# Side-chain swaps in a minibinder against a cyanobacterial DUF3718 protein

Target, a DUF3718 domain-containing protein from Cyanobacteriota (possibly a single domain of it): MKTVSYWIGASVSTLILGSPFVAWAGPTLYYEKLWLDLSVSACLQRAEEAIASTEVPVLNVNDTRVLAVSPTVSVAIDCEAIDTKTRSIIMVSSDGNEPMTAINLTQTLKEAMSDINHKNPDVN

Starting minibinder, 63 residues: QKNGGYIEVDGEEFEIKGVKNTSEKRVILIYALIEILLSLEDFDENPSQEELAKLLKEKLKEQ

Predicted complex (target, then binder):
């Protein structure tokens, strides 16, 4: 009785999992827009605080934007003064296999940025 | 949410020359999309996913 050892691509090619059952070939981007009763500098400070409450490390802050980056997500919060208000854009990009990560993180950041969460509704 | 939107990016059509790092690619896409949103005539309106994807593709080809 002889055992034939095949070293023929058995380790090579069972990557049928290479067929994506995910709907996306590239990253997902999700955004929310806000009008805030803040200066741009206060908007940027709130943005840093909102991102700090997540686990995504802040990489850069400039005069209009906070950027935070991790291996799996990238986040930016933009602030621009328009008349007496500041408009803000919250943008998150995640892996296309993880679209809910972008959606959920954007919503978390929107709640943290919102004036409603920074005002006492009983003090009217 | 009425002030939000979302985009799925086709990796092949949104290939960015010289960018292999996925985190770098995500940042480039974020910045491009922010610029598109800031350029809209009506900031309070949300373009469709299809319109945003088209604008994003065109903006990236300028690079």
């Amino acid at each position: 009785m002889k055992t034939v050892s095949y070293w023929i691509g058995a380790s090579v090619s069972t990557l049928i999992l290479g067929s994506p059952f995910v709907a996306w070939a590239g990253p997902t981007l999700y955004y929310e827009k806000l009008w805030l009763d803040l200066s741009v500098s206060a908007c940027l400070q709130r943005a840093e605080e909102a991102i700090a409450s997540t686990e995504v490390p802040v990489l850069n802050v400039n005069d209009t934007r906070v950027l935070a980056v991790s291996p799996t997500v990238s986040v930016a919060i933009d602030c621009e003064a328009i008349d007496t208000k500041t408009r803000s854009i919250i943008m998150v990009s995640s892996d296309g296999n993880e679209p809910m990560t972008a959606i959920n993180l954007t919503q978390t950041l929107k709640e943290a940025m919102s004036d409603i969460n920074h005002k006492n509704p009983d003090v009217n | 949410q009425k002030n939000g939107g979302y985009i799925e990016v086709d990796g092949e059509e949104f290939e960015i020359k010289g960018v292999k790092n996925t985190s770098e690619k995500r940042v480039i896409l974020i910045y491009a999309l922010i610029e598109i949103l800031l350029s809209l005539e009506d900031f309070d309106e949300n373009p469709s996913q299809e319109e945003l994807a088209k604008l994003l593709k065109e903006k990236l080809k300028e690079q």

The site is a face of target strands and their adjoining loops. The binder's first helix lies across target Leu29, Ile89 and Met91, near a charged patch formed by target Arg65, Asp78 and Glu80. The binder's first strand pairs with the target backbone around Leu29, and the loop between its helices reaches target Lys33 and Trp35.

All structures are modeled, and every statement about binding is a prediction drawn from a computed interface score rather than a measurement. Each design makes swaps in the parent sequence, meaning the best binder so far, and is compared with it.

## 1. D10P/I34L

D10P/I34L leaves predicted affinity about unchanged, and the parent sequence stays. Binder loop position 10 only grazes target Gly26 with either residue. In the first helix, Leu34 keeps isoleucine's packing against target Asp78 and Met91 but loses Ile89, suggesting some tolerance for a different aliphatic shape.

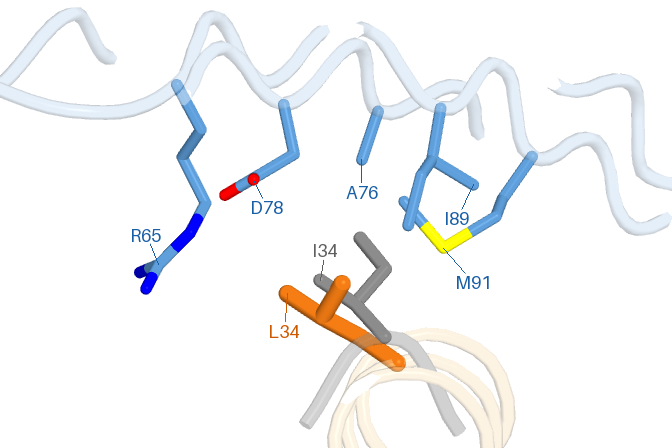
I34L, with the old side chain in gray, the new in orange, and target residues including Asp78, Ile89 and Met91 in blue. In every panel, a dashed line is a polar contact in that particular model; a bond that most other predictions lack is treated as absent in the text.

## 2. N3F/L38K

N3F/L38K is favored by the calculation and becomes the parent sequence. Binder Leu38, in the first helix, packs against target Ile89; lysine instead forms salt bridges with target Asp78 and Glu80, despite the like charge of Arg65 nearby. In the binder's opening loop, Phe3 gives up a backbone hydrogen bond to target Lys33. The salt bridges are the likelier benefit, although neither swap is tested alone.

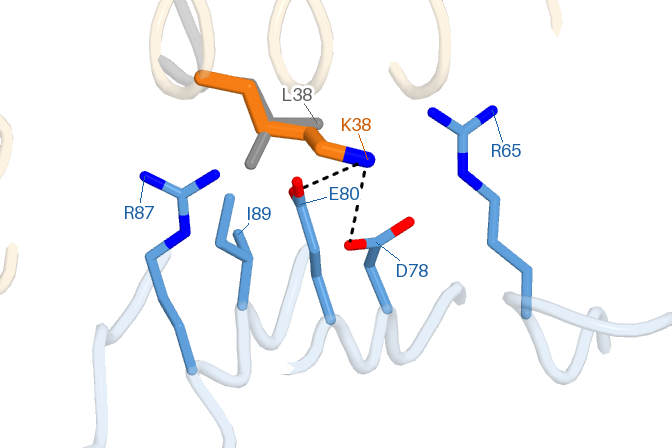
L38K beside target Arg65, Asp78 and Glu80.

## 3. K38H/N46E

K38H/N46E brings a large predicted loss. Binder His38, shorter than lysine and mostly neutral, replaces both salt bridges with a hydrogen bond to target Asp78. In the loop between the helices, Glu46 keeps asparagine's hydrogen bond to target Tyr31 and adds a salt bridge to Lys33. The pose shifts, and the new ion pair apparently fails to compensate.

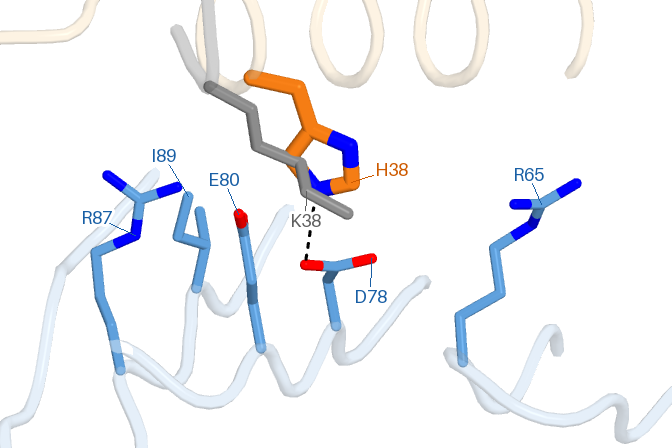
K38H with target Asp78, Glu80 and Ile89.

## 4. G5W/L29V

With G5W/L29V, predicted affinity is lower. Binder Gly5, just before the strand, makes a backbone hydrogen bond to target Tyr31 that tryptophan lacks. In the first helix, the smaller Val29 still reaches target Leu29 but no longer Pro27. The binder moves and its strand loses backbone pairing, so either added bulk or reduced packing could be responsible.

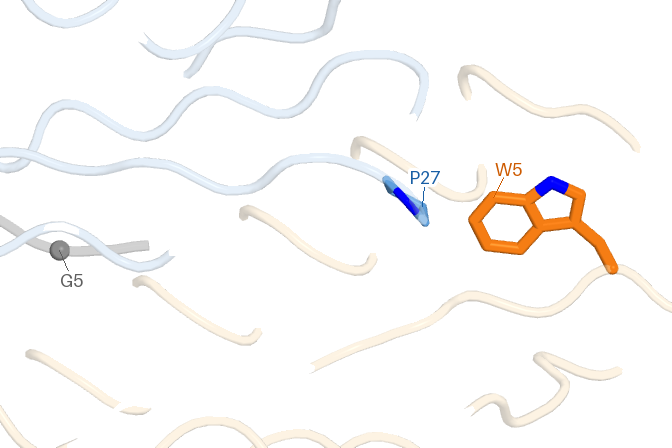
G5W near target Pro27, with the old binder laid onto the new pose.

## 5. L29A/F43Y

L29A/F43Y comes out far behind in the prediction. Trimming binder Leu29 to alanine removes its packing against target Pro27 and Leu29. Binder Phe43, in the interhelical loop, lies against target Lys33, Trp35, Arg87 and Ile89, whereas tyrosine retains only Trp35. The added hydroxyl may fit poorly there, but both positions lose contact.

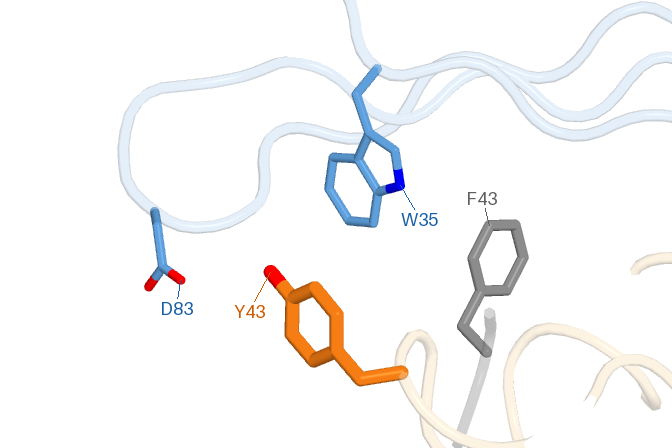
F43Y near target Trp35 and Asp83, with the old binder superposed on the new pose.

## 6. N46E/L52I

N46E/L52I is markedly inferior by the score. Binder Glu46 again keeps the hydrogen bond to target Tyr31 and gains a salt bridge to Lys33. In the second helix, Ile52 loses leucine's contact with target Tyr31. Binder Phe43 also leaves target Trp35, Arg87 and Ile89, suggesting that the loop's packing matters more than an added charge pair.

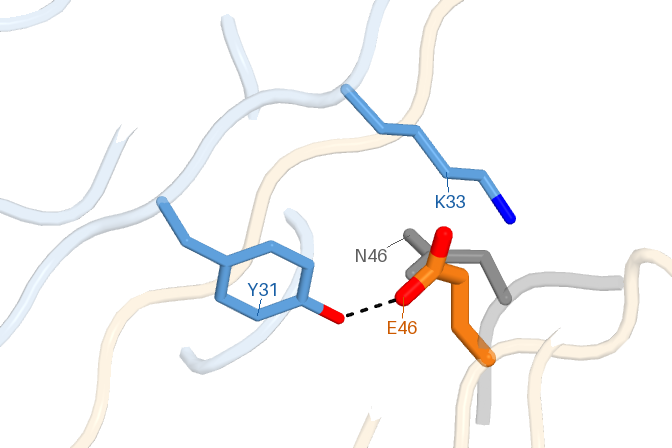
N46E alongside target Tyr31 and Lys33.

## 7. V27I/I30Y

The calculation strongly disfavors V27I/I30Y. In the first helix, position 27 touches target Leu67 with either residue. Binder Tyr30 keeps isoleucine's contacts, including target Met91, and adds hydrogen bonds to target Ser74 and Ser93. However, the pose shifts and backbone pairing with target Leu29 and Tyr31 is lost, perhaps because the ring is too large to sit beneath the helix.

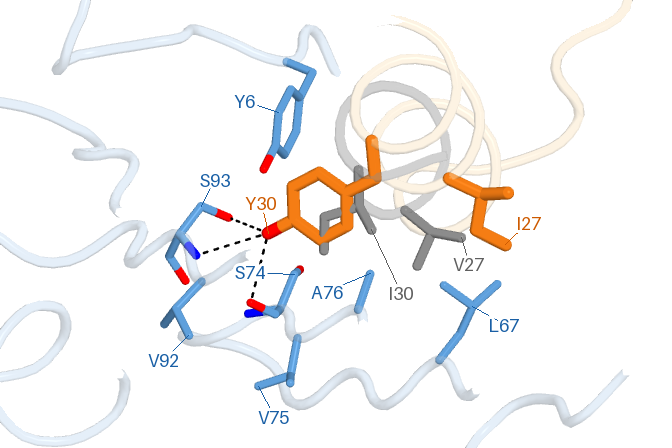
I30Y and V27I among target Leu67, Ser74, Val75, Ala76 and Ser93.

## 8. L33Q/F43D

Predicted affinity is much lower for L33Q/F43D. In the first helix, Gln33 meets target Leu29 and Met91 as leucine does, but sets a polar amide against nonpolar side chains. Binder Asp43 gains a salt bridge to target Arg87 while losing packing against Lys33 and Ile89, and the pose changes. Reduced hydrophobic burial is a plausible cause.

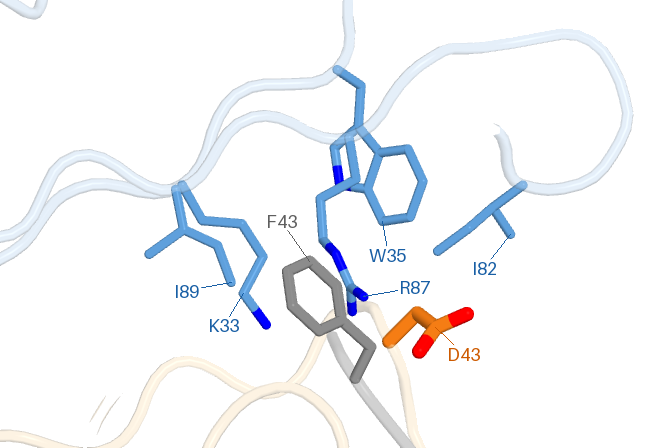
F43D with target Lys33, Trp35, Arg87 and Ile89.

## 9. I34S/F43G

I34S/F43G comes out behind in the prediction. Binder Ser34 hydrogen-bonds to target Arg65 and Asp78, against which isoleucine packs, and no longer reaches Ile89. Binder Gly43 retains none of phenylalanine's steady contacts. The new polar bonds seem insufficient to replace the missing nonpolar surface.

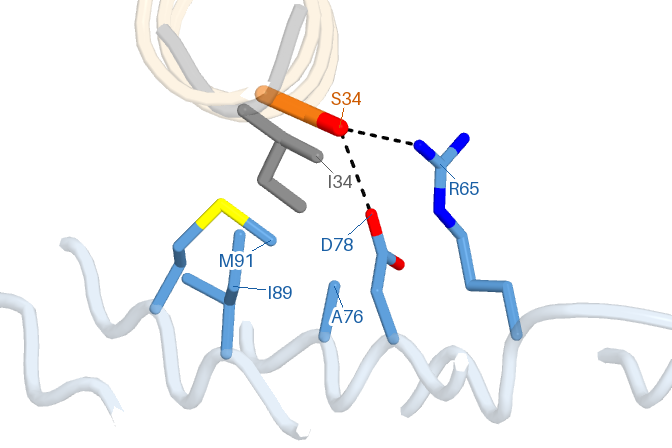
I34S next to target Arg65, Asp78 and Met91.

## 10. I7V/I28Y

I7V/I28Y gives a predicted gain and becomes the parent sequence. Strand residue 7 trades its backbone bond to target Leu29 for packing against Trp24. In the shifted pose, binder Glu8 and Asp10 pair with the backbone of target Ala25 and Ala23, and binder Val9 also meets target Trp24. Helix position 28 has no steady target contact before or after. The repositioned strand may explain the gain, but which swap drives it is unresolved.

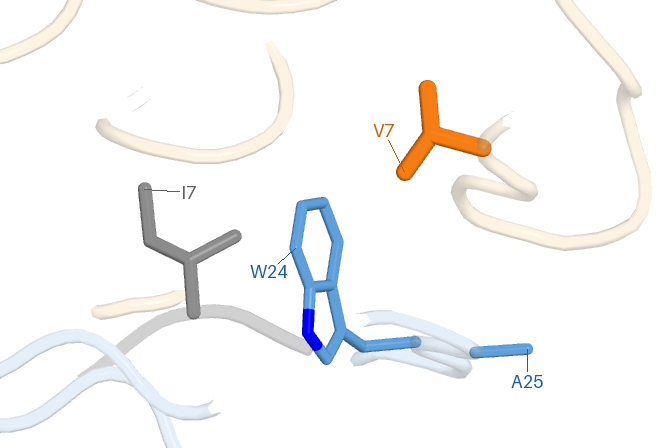
I7V near target Trp24 and Ala25, with the old binder laid onto the new pose.

## 11. E8N/K38Q

E8N/K38Q is disfavored by the calculation. Binder Asn8 loses the backbone bond to target Ala25, and the strand leaves target Trp24 and Ala23 as the pose shifts. Neutral Gln38 hydrogen-bonds to target Asp78 but cannot reproduce lysine's salt bridges. Either loss could contribute.

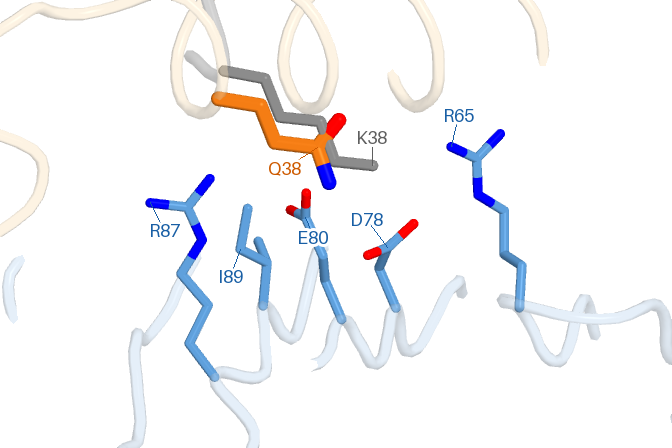
K38Q facing target Arg65, Asp78 and Glu80.

## 12. I34K/E50V

For I34K/E50V, the predicted loss is large. Binder Lys34 gains a salt bridge to target Asp78 but loses Ile89, and its charge may be costly so close to target Met91. In the second helix, Val50 gives up only a glancing contact with target Val22. The pose also changes, separating the strand from target Trp24 and Ala25.

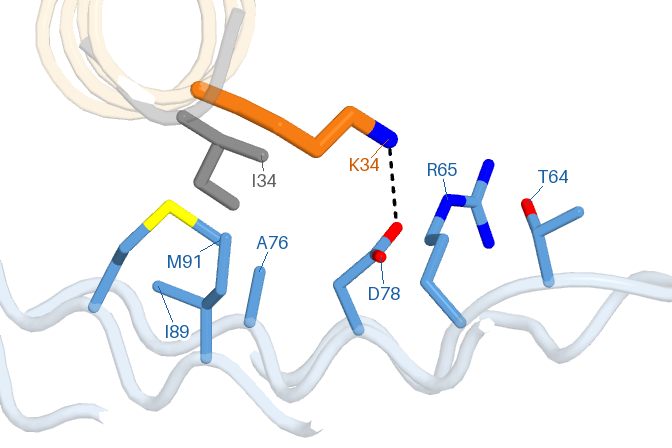
I34K with target Asp78, Ile89 and Met91.

## 13. L37T/N46F

L37T/N46F is far inferior by the score, and the binder cannot be placed reliably. In the parent sequence, helix residue Leu37 packs against target Tyr31 and Ile89, while loop residue Asn46 hydrogen-bonds to target Ser13, Tyr31 and Lys33. Threonine offers less nonpolar surface and phenylalanine lacks the amide, but without a dependable pose these explanations remain conjecture.

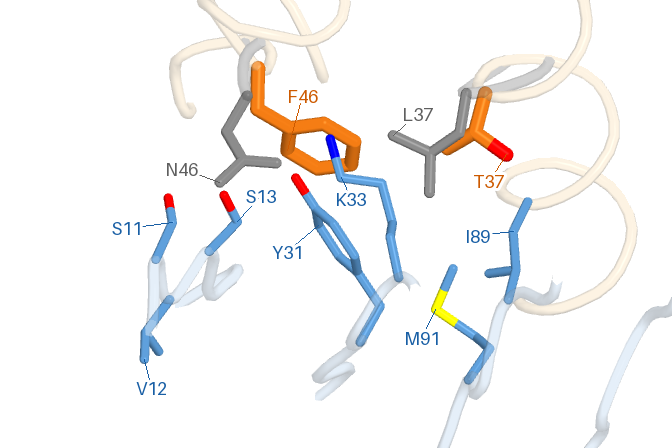
N46F and L37T near target Ser13, Tyr31, Lys33 and Ile89, with the variant laid onto the earlier design's pose.

## 14. R26L/Y31D

R26L/Y31D has much lower predicted affinity. In the first helix, Arg26 packs broadly and hydrogen-bonds to target Ser74 and the backbone of Ser70 and Pro71; leucine merely touches Ser74. Binder Asp31 exchanges tyrosine's packing against target Arg65 and Leu67 for a salt bridge to Arg65. The pose shifts, and losing the arginine network probably contributes to the result.

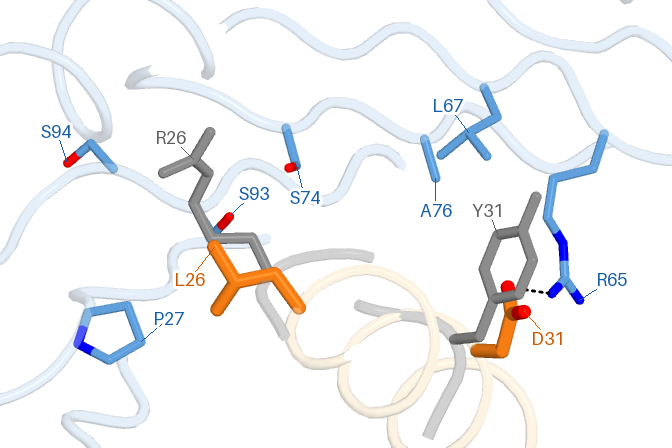
R26L and Y31D among target Pro27, Arg65, Leu67 and Ser74.

## 15. E45D/Q49T

The prediction puts E45D/Q49T behind the parent sequence. Loop residue 45 keeps its backbone hydrogen bond to target Lys33. In the second helix, Gln49 rests on target Leu15 and Ile16, whereas the shorter threonine only brushes Ala10 and Ser11. The binder also shifts and its strand leaves target Trp24, which these local changes do not readily explain.

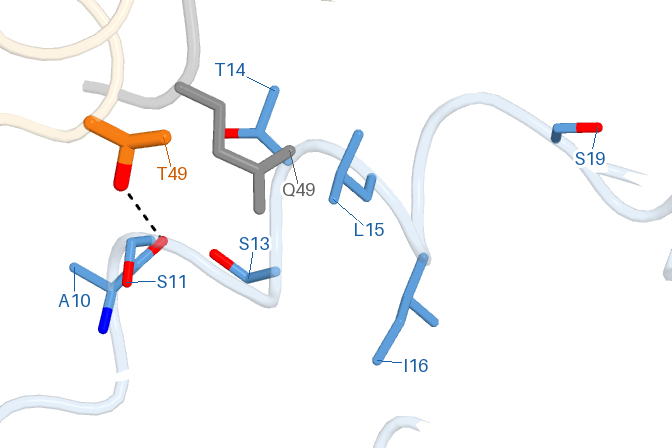
Q49T beside target Ala10, Ser11, Leu15 and Ile16.

## 16. L29K/E45K

L29K/E45K is heavily disfavored by the calculation. Binder Leu29 sits against target Trp24, Pro27 and Leu29, while lysine makes only marginal contacts, and the strand loses target Trp24 and Ala25. Binder Lys45 preserves the backbone bond to target Lys33. Lost hydrophobic packing at position 29 seems the likelier cause, although the charge reversal at 45 may add to it.

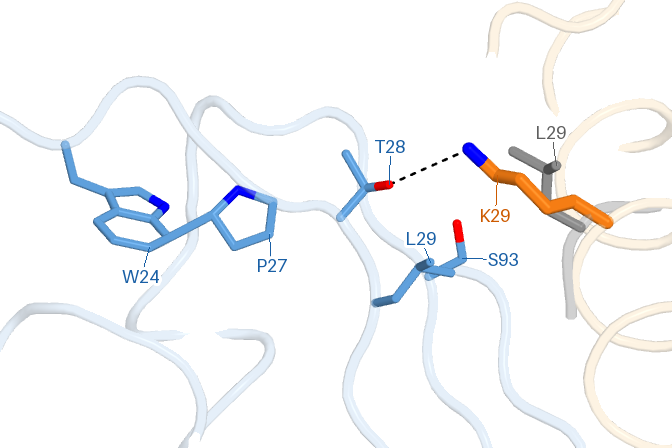
L29K near target Trp24, Pro27 and Leu29.

## 17. E8H/K38M

E8H/K38M results in a predicted loss. Binder Met38 packs against target Glu80, Arg87 and Ile89 but has no charge to pair with the acidic patch. Binder His8 touches target Val22 instead of pairing with Ala25, and the pose shifts. The new packing apparently does not replace the lost salt bridges and strand bonds.

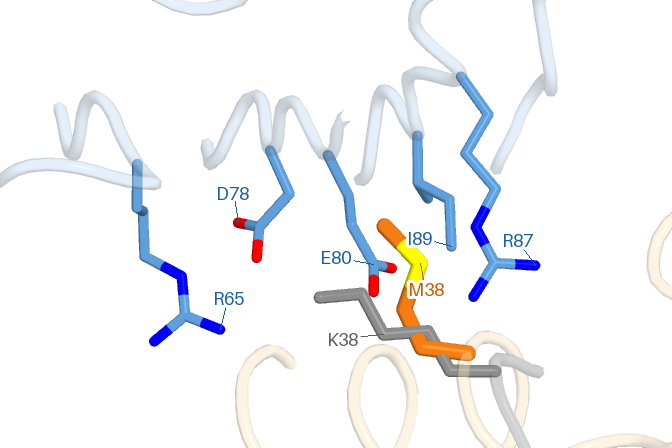
K38M with target Asp78, Glu80, Arg87 and Ile89.

## 18. I34L/K38L

By the score, I34L/K38L is inferior. Binder Leu34 keeps target Asp78 and Met91 and exchanges Ile89 for Arg65. Binder Leu38 loses the salt bridges and scarcely reaches the target, while the strand leaves target Trp24 in a shifted pose. Since design 1 carries I34L with little change, the missing lysine is the more probable cause.

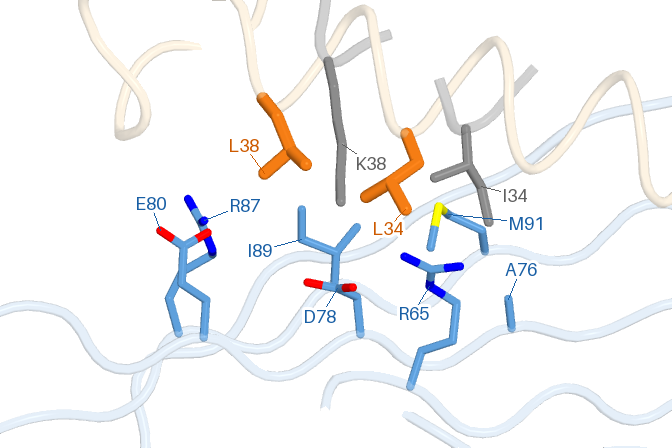
I34L and K38L alongside target Arg65, Asp78, Glu80 and Met91.

## The best design and what the target wants

Design 10, carrying N3F/I7V/I28Y/L38K relative to the start, is the best overall. It comes out far ahead of the starting binder in the prediction, and its interface is modeled with confidence.

Final sequence: QKFGGYVEVDGEEFEIKGVKNTSEKRVYLIYALIEILKSLEDFDENPSQEELAKLLKEKLKEQ

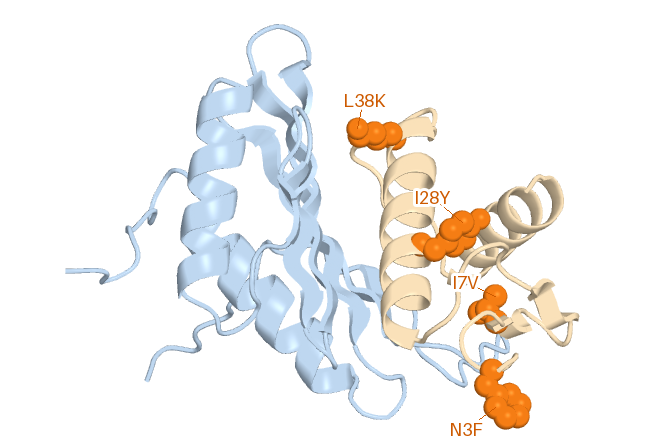
The whole final complex, with the target in pale blue, the binder in pale orange, and side chains that differ from the start as orange spheres.

Because the swaps come in pairs, preferences at single positions are inferences. The predictions favor an aliphatic face on the first helix, with binder Leu29, Ile30, Leu33, Ile34 and Leu37 covering the surface around target Leu29, Ile89 and Met91. Leucine appears acceptable at 34, but designs with smaller, polar, charged or bulky aromatic residues on this face all fall behind.

Around that core, the predictions favor long, basic side chains: binder Arg26 to hydrogen-bond with target Ser70, Pro71 and Ser74, and binder Lys38 to pair with target Asp78 and Glu80. In the interhelical loop, they favor Phe43 against target Trp35 and Ile89, and the neutral amide of Asn46 beside target Tyr31. They also favor binder residues 7 to 10 running along target Ala23 to Ala25, with valines against Trp24.

The main thing to avoid is trading these interactions for an isolated polar contact. Designs that add salt bridges at binder positions 31, 34, 43 or 46 give up other contacts, and all have much lower predicted affinity.